# Recognition of a DUF5085 protein by a nanobody

The target is a DUF5085 domain-containing protein from Bacillales.

Target sequence: MINPNDHIRYTNVISRKYRFHYQDMEKVMTDFLNDIVKIKASIKGPMYYSINNVPLDEIINGEVFIPVNQDSLEIMDDMYFHSYFSIENMISLCLSSSNFERDTEIAYKMLIDYMEHNGLTQVTPIFHVLSGDETLHYIYIKIGVFKEDFL

Starting nanobody, numbered sequentially along its chain: EVQLLESGGGEVQPGGSLRLSCAASGFTFSKYVSSWYRQAPGKQREWVSTISTNGDTSYAESVKGRFTISRDNAKNTLYLQMSSLRAEDTAVYYCATWHPWSGGPEGDDFLYWGQGTLVTVKP

Modelled complex:
Amino acid sequence: MINPNDHIRYTNVISRKYRFHYQDMEKVMTDFLNDIVKIKASIKGPMYYSINNVPLDEIINGEVFIPVNQDSLEIMDDMYFHSYFSIENMISLCLSSSNFERDTEIAYKMLIDYMEHNGLTQVTPIFHVLSGDETLHYIYIKIGVFKEDFL
Amino acid sequence: EVQLLESGGGEVQPGGSLRLSCAASGFTFSKYVSSWYRQAPGKQREWVSTISTNGDTSYAESVKGRFTISRDNAKNTLYLQMSSLRAEDTAVYYCATWHPWSGGPEGDDFLYWGQGTLVTVKP
Repeated sequence: MINPNDHIRYTNVISRKYRFHYQDMEKVMTDFLNDIVKIKASIKGPMYYSINNVPLDEIINGEVFIPVNQDSLEIMDDMYFHSYFSIENMISLCLSSSNFERDTEIAYKMLIDYMEHNGLTQVTPIFHVLSGDETLHYIYIKIGVFKEDFL
Repeated sequence: EVQLLESGGGEVQPGGSLRLSCAASGFTFSKYVSSWYRQAPGKQREWVSTISTNGDTSYAESVKGRFTISRDNAKNTLYLQMSSLRAEDTAVYYCATWHPWSGGPEGDDFLYWGQGTLVTVKP
């Protein structure tokens, strides 16, 4: 079920941009997480990632994010520190699945159709916020939107 | 049911050593980023050390060179070896775990927390 009024709000977020084959997502997450530990970060929140567009080929250009407790930290040259990361006015859909690849495509279509039917324009990349526990994994797919209803 | 249980706390003289253990049940430590935190009376909970899924480690400056985090996957146990203990190390010590899927809608920092074990370094 689509949530029409969602957001992303975190402080002290570290991110890194990656270009990778979609099958390497777990390796990218592990690589980023290990480097987060190496820079002595204390993790505060969920890992999340963005992609620029739904890929037509198998290569993803994306960014991986993690909130940390430190308000300043020495980071690697290819990392970014965001004192505040906030995106308001998002639509979202929660997936709980054993086959996220297939179900993610369906979710993107549902979100795109929702935007078209409601006069909404995508104004951010597509965000994926990881959630759950050992036994239940789910992803909140979130898109920042602008309503063209009024000038 | 997932549980984390700390043990090994106690009273120790300045300059002494202790080894804390955190036994896990219901999950496997090697899949998680694991940390020790501590909380002294009247103070905020403070990060102490972290071990990553591949075994890389990091430490708060206040404990670097004195504390060592480690993990025994066969025993499913996380350790904190503490040496050269000081009065300011007196606190309740907590173990905690995190993985990429741990950020539920309630926004908790870590998926699982232990109940804590008290370390007292006598003045």

Every structure and binding outcome here is predicted, not measured.

## CDR2 and the target helix

The first variant is T53H+Y59E+Y112N. In the parent, here the starting nanobody, CDR2 residue T53 grazes target T30 and N34, Y59 grazes target K40, and CDR3 residue Y112 brushes target D133 and E134. Predicted affinity decreases relative to the parent, which is kept. No reliable pose emerges, and such light contacts do not explain the loss.

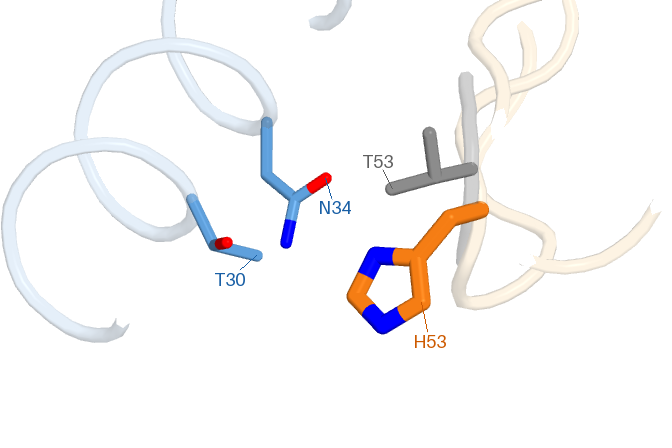
T53H is shown near target T30 and N34, with the old side chain gray, the new one orange and target residues blue. Each close-up shows one of several predicted models, with close polar atoms joined by dashes; the discussion ignores those that don't recur across predictions.

In S52D+D56T+D108K, the original S52 hydrogen-bonds to target N34 and rests against V37 of the same helix. Binder D56 forms a salt bridge with target K38, and D108 skims target K44. Think of these changes as a large downgrade to predicted binding. The complex cannot be modelled confidently, though the missing salt bridge is a plausible contributor.

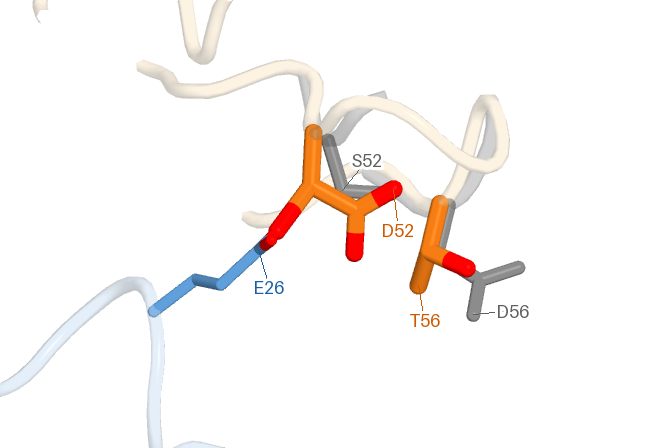
S52D and D56T are shown with target E26, the parent overlaid on the new pose.

S52M+D56Q+S58F alters two of the same residues along with S58, which hydrogen-bonds to the backbone of target V37 and lies against target V37 and K40. The combination is predicted to impair binding severely. Its pose is uncertain, but bulky side chains may not fit where serines approach the helix.

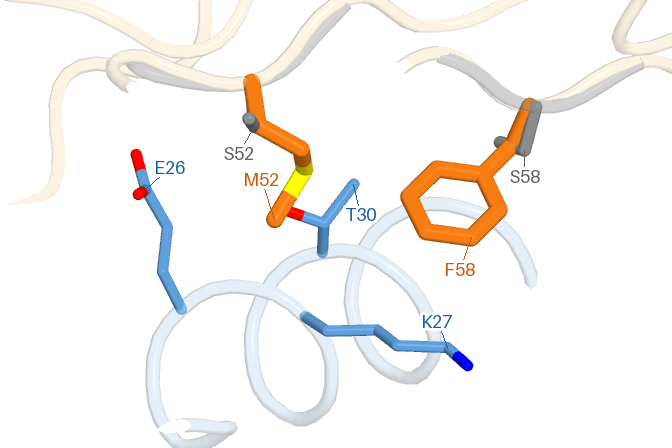
S52M and S58F appear with target E26, K27 and T30, the parent superimposed on the new pose.

D56S changes only the partner of target K38. In this mutant, predicted binding is greatly diminished, and no dependable pose remains. Serine is polar but uncharged, as are the threonine and glutamine tried before it, which suggests that the negative charge matters here.

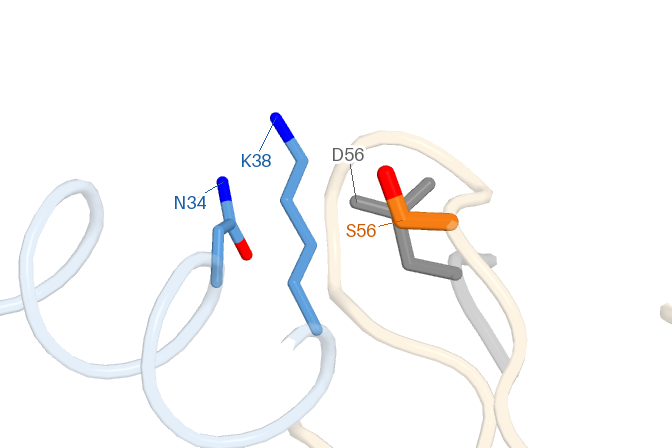
D56S is shown beside target N34 and K38.

## CDR3 and the surrounding rim

W98Y changes a CDR3 tryptophan that nestles against target L33, I43, M47 and I66 and hydrogen-bonds to the backbone of target G45. Predicted affinity probably decreases, so the parent stays. The tyrosine still meets target L33, I43 and I66, but bonds to the backbone of M47 instead. Contacts elsewhere are both gained and lost, and the smaller ring may fill this hydrophobic patch less fully.

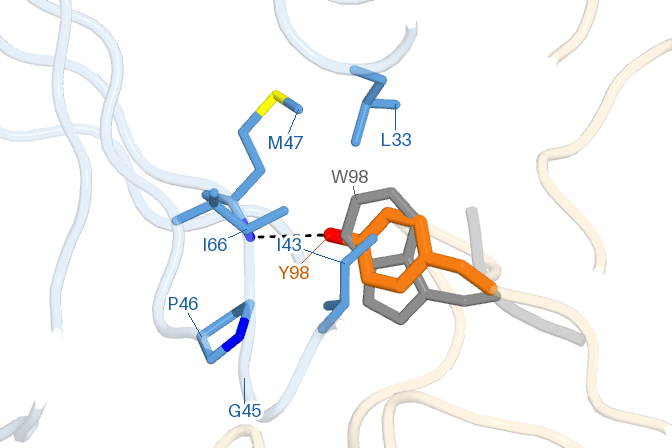
W98Y is shown among target L33, I43, G45, P46, M47 and I66.

D109Q neutralizes a CDR3 aspartate lying against target K44. It counts as a downgrade to modelled binding. The variant has no convincing pose, and weaker attraction to the lysine is one possible cause.

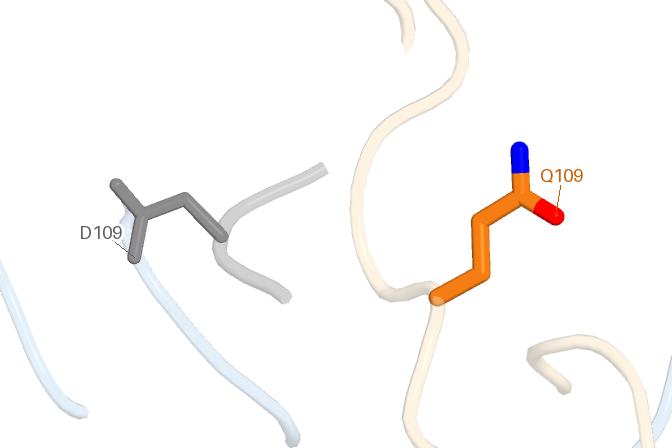
D109Q is shown with the parent overlaid on the new pose and no target residue near enough to draw.

Y59M+L111K+Y112F replaces the two peripheral tyrosines and CDR3 residue L111, which leans on target D133. These changes are expected to weaken binding sharply. Lysine might seem a natural partner for aspartate, but no trustworthy structure supports that pairing, and the cause remains unresolved.

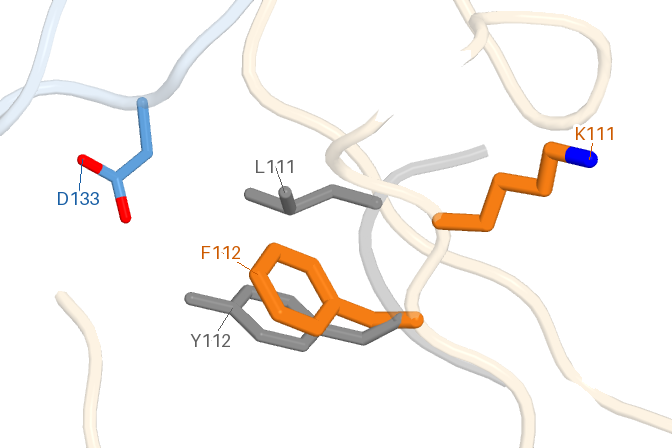
Y112F and L111K appear near target D133, the parent laid over the new pose.

K31R+S58G+L111V changes a CDR1 lysine with no steady contact, the serine bonded to target V37, and the leucine beside target D133. The mutant's predicted binding is much diminished. Its placement is unclear, although glycine lacks the hydroxyl that presumably helps hold CDR2 to the helix.

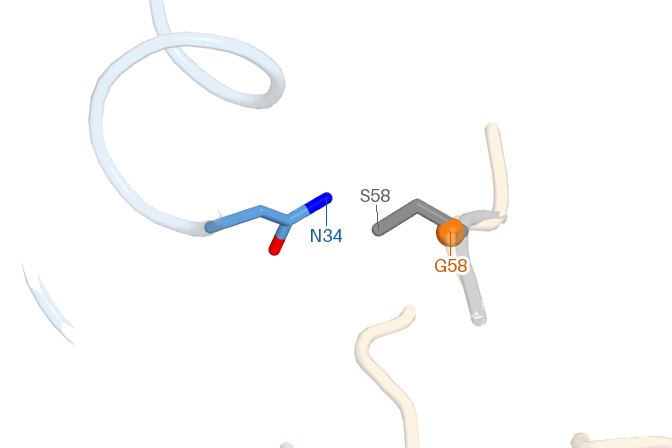
S58G appears with target N34, the parent superimposed on the new pose.

In N54Y+G103F+L111K, the original N54 contacts target N34, the G103 backbone hydrogen-bonds to target S131, and L111 meets target D133. Computed affinity falls far below the parent's, with no secure pose. Phenylalanine may disrupt a close backbone approach that glycine permits, but the other changes could equally be responsible.

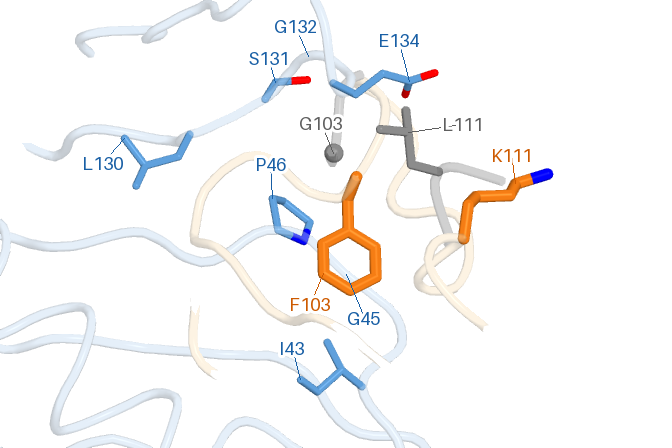
G103F and L111K are shown with target I43, G45, P46, L130, S131, G132 and E134.

K31H+N54H+D109M revisits the free CDR1 lysine and the neighbors of target N34 and K44. Think of it as a major downgrade to predicted binding. The pose is again unreliable. Losing the charge beside target K44 would fit the D109Q result, though this variant does not isolate that effect.

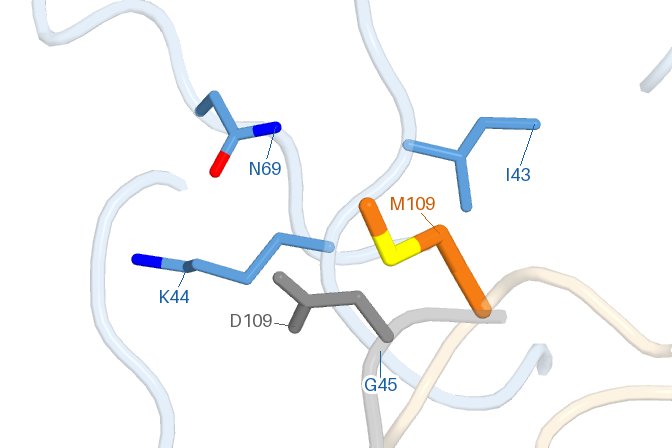
D109M is shown with target I43, K44, G45 and N69.

## CDR3 around target M47 and G132

W98Y+P100I+F110Y combines the earlier tyrosine change with two more in CDR3. In the parent, P100 only brushes target M47, L130 and S131, and F110 hardly reaches target I43. The combination is predicted to improve binding greatly, and it becomes the parent.

Binder I100 now presses against target E26, M29 and M47, while Y110 lies along target K44, G45 and P46. Y98 hydrogen-bonds to the backbones of target G45 and M47. Elsewhere, binder T28 gains hydrogen bonds to target E134 and W101 reaches target M25, although Y37 loses its bond to target S42. Fuller packing is the likely benefit. Since W98Y alone is probably unfavorable, the gain seems to need one or both of its companions.

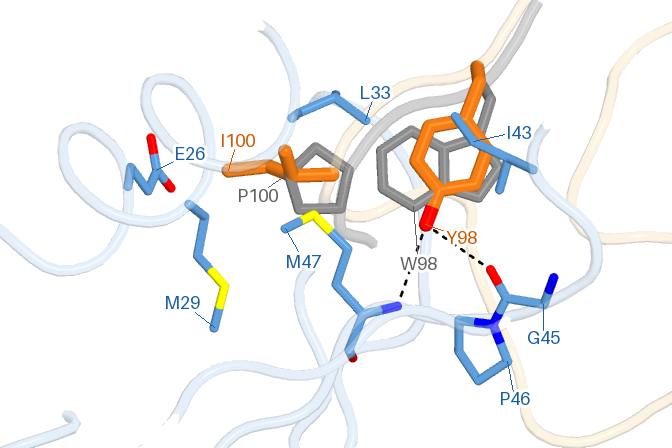
W98Y and P100I are shown among target E26, M29, L33, I43, G45, P46 and M47.

S102G removes a CDR3 side chain at a position just touching target G132. Predicted binding is diminished, and the change is dropped. The glycine skims target G132 and D133, while T28 loses its bonds to target E134 and Y98 its packing on target M47, despite gains elsewhere. Added flexibility may let the loop settle differently.

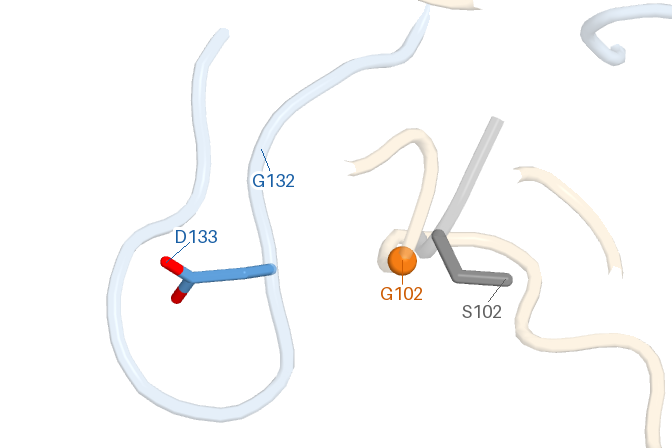
S102G is shown beside target G132 and D133.

I100L puts an isomer in place of the isoleucine that meets target E26, M29 and M47. Modelled affinity drops steeply from the parent's. Leucine retains target M29 and M47 but exchanges E26 for L130, and binder T28 again releases target E134. The site appears to select for shape as well as hydrophobicity.

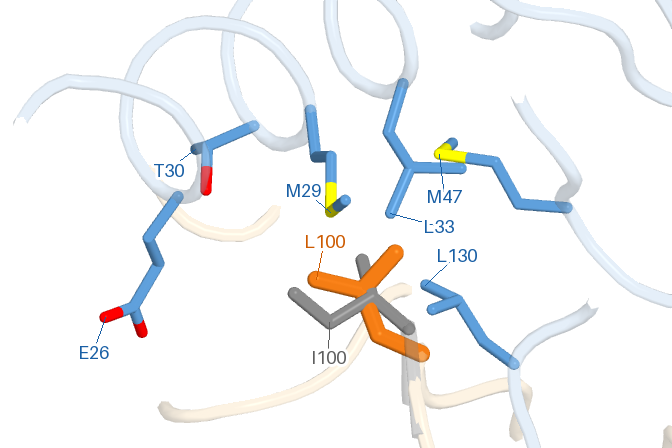
I100L is shown among target E26, M29, T30, L33, M47 and L130.

## The CDR2 and CDR1 edges

N54E changes a CDR2 residue that now only grazes target N34. Think of it as an upgrade to predicted binding, carried forward in the new parent. Glutamate touches target N34 just as lightly, so contacts do not explain the gain. Longer-range attraction to target K38 is one possibility.

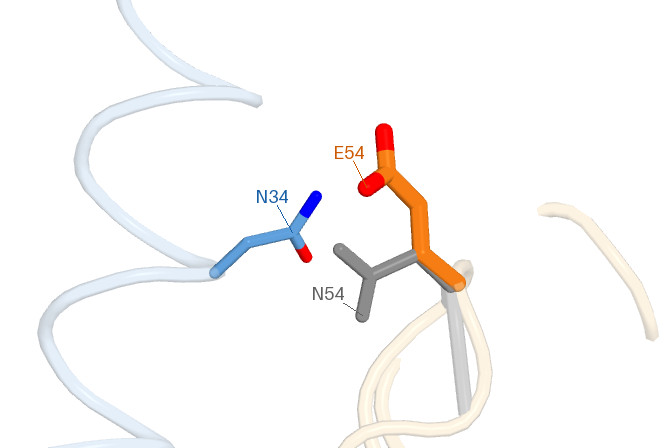
N54E is shown beside target N34.

In Y32H+V33L+L111F, the original Y32 and V33 of CDR1 rest on target E134 and L33 respectively, while L111 now skims target I43. The set is predicted to impair binding and is not kept. H32 hydrogen-bonds to target E134, the new leucine shifts to target V37, and F111 settles against target I43. These contacts look reasonable and offer no clear explanation, though leaving target L33 may carry a cost.

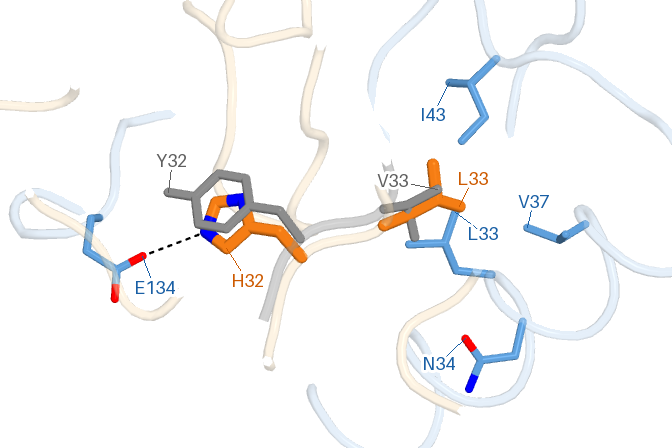
V33L and Y32H appear with target L33, N34, V37, I43 and E134.

## The CDR3 tip

I100P restores proline where isoleucine contacts target E26, M29 and M47. This mutant's computed binding is greatly diminished. Proline merely brushes target L130 and S131, and binder T28 and Y32 lose their hold on target E134. The reversion isolates I100 as an important contributor, probably through both packing and loop shape.

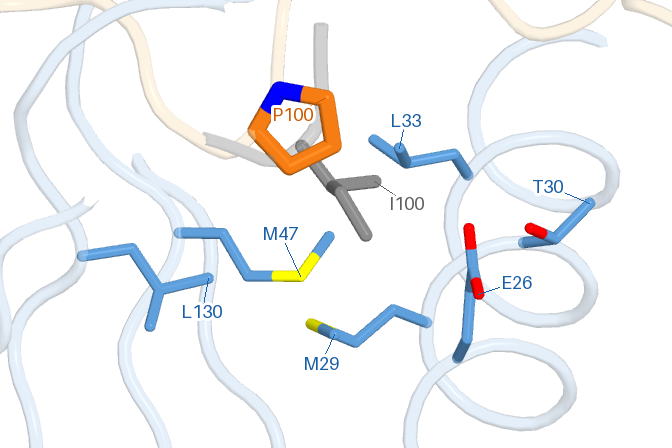
I100P is shown among target E26, M29, T30, L33, M47 and L130.

H99S+W101Y+G104P changes three CDR3 residues. H99 and G104 lightly touch target E134 and S131 respectively. W101 is surrounded by target M25, E26, F100, L130, D133, H137, Y138 and I139, with a hydrogen bond to target E26 and a backbone bond to target G132. Predicted affinity decreases greatly against the parent. Y101 keeps only the backbone bond and target L130 and H137, while S99 and P104 make no lasting contact. Tyrosine may underfill the pocket, although the other changes could also distort the loop.

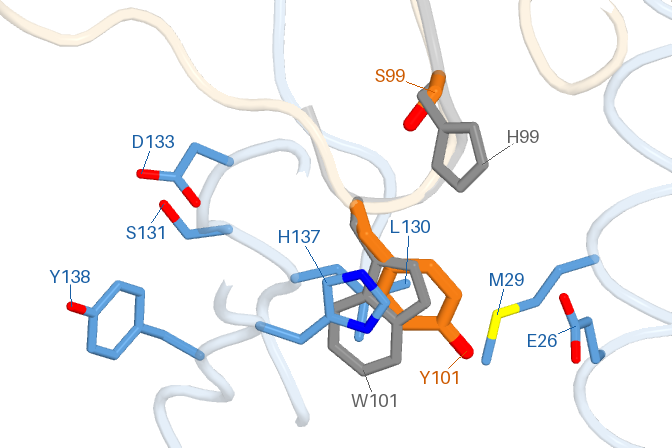
W101Y and H99S appear with target E26, M29, L130, S131, D133, H137 and Y138.

S52L+S58N+W101Y replaces the same tryptophan and both CDR2 serines that contact target V37. It amounts to a large downgrade in expected binding, and the parent stands. No credible pose results, so crowding at the helix and a poorly filled pocket remain conjectures.

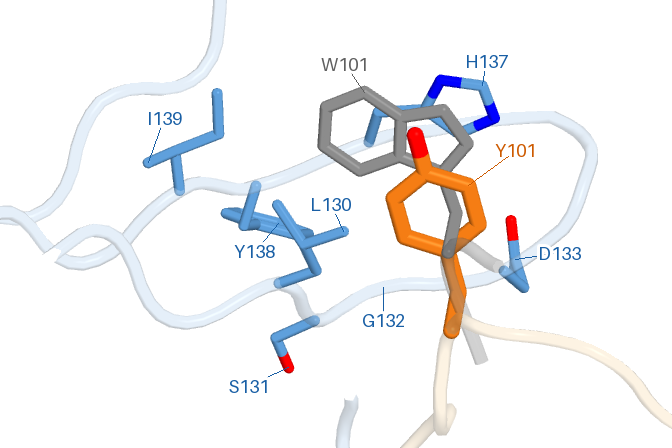
W101Y is shown with target L130, S131, G132, D133, H137, Y138 and I139.

## The whole interface

The best design carries N54E+W98Y+P100I+F110Y. It has a confidently modelled interface and is predicted to bind far better than the starting nanobody.

Final sequence: EVQLLESGGGEVQPGGSLRLSCAASGFTFSKYVSSWYRQAPGKQREWVSTISTEGDTSYAESVKGRFTISRDNAKNTLYLQMSSLRAEDTAVYYCATYHIWSGGPEGDDYLYWGQGTLVTVKP

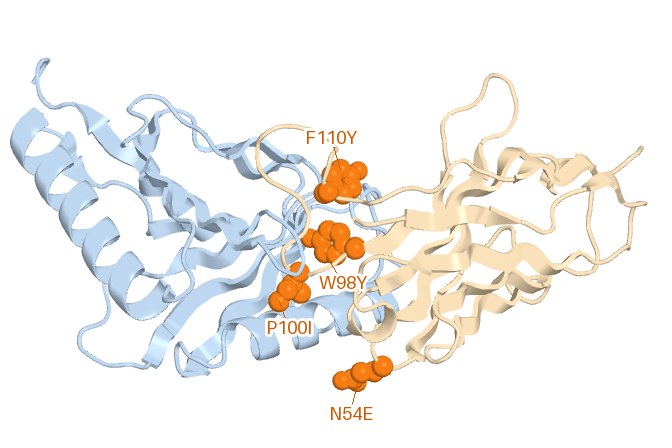
The final complex is shown with the target pale blue, the binder pale orange and side chains differing from the start as orange spheres.

The predictions favor a CDR3 that closely fits the target's hydrophobic surface. They prefer isoleucine at 100, against target M29 and M47, to either leucine or proline. Tryptophan at 101 fills the neighboring pocket, though it is never changed alone. In company with I100, tyrosines at 98 and 110 combine aromatic packing with hydrogen bonds to the target backbone between K44 and M47.

Around this core, the predictions favor acidic side chains: D56 facing target K38, D109 near target K44, and glutamate at 54. They disfavor neutralizing either aspartate or placing glycine at 102. On the weaker evidence of combined changes, they also favor keeping small serines at 52 and 58 against the target helix, glycines at 103 and 104, and the original Y32, V33 and L111.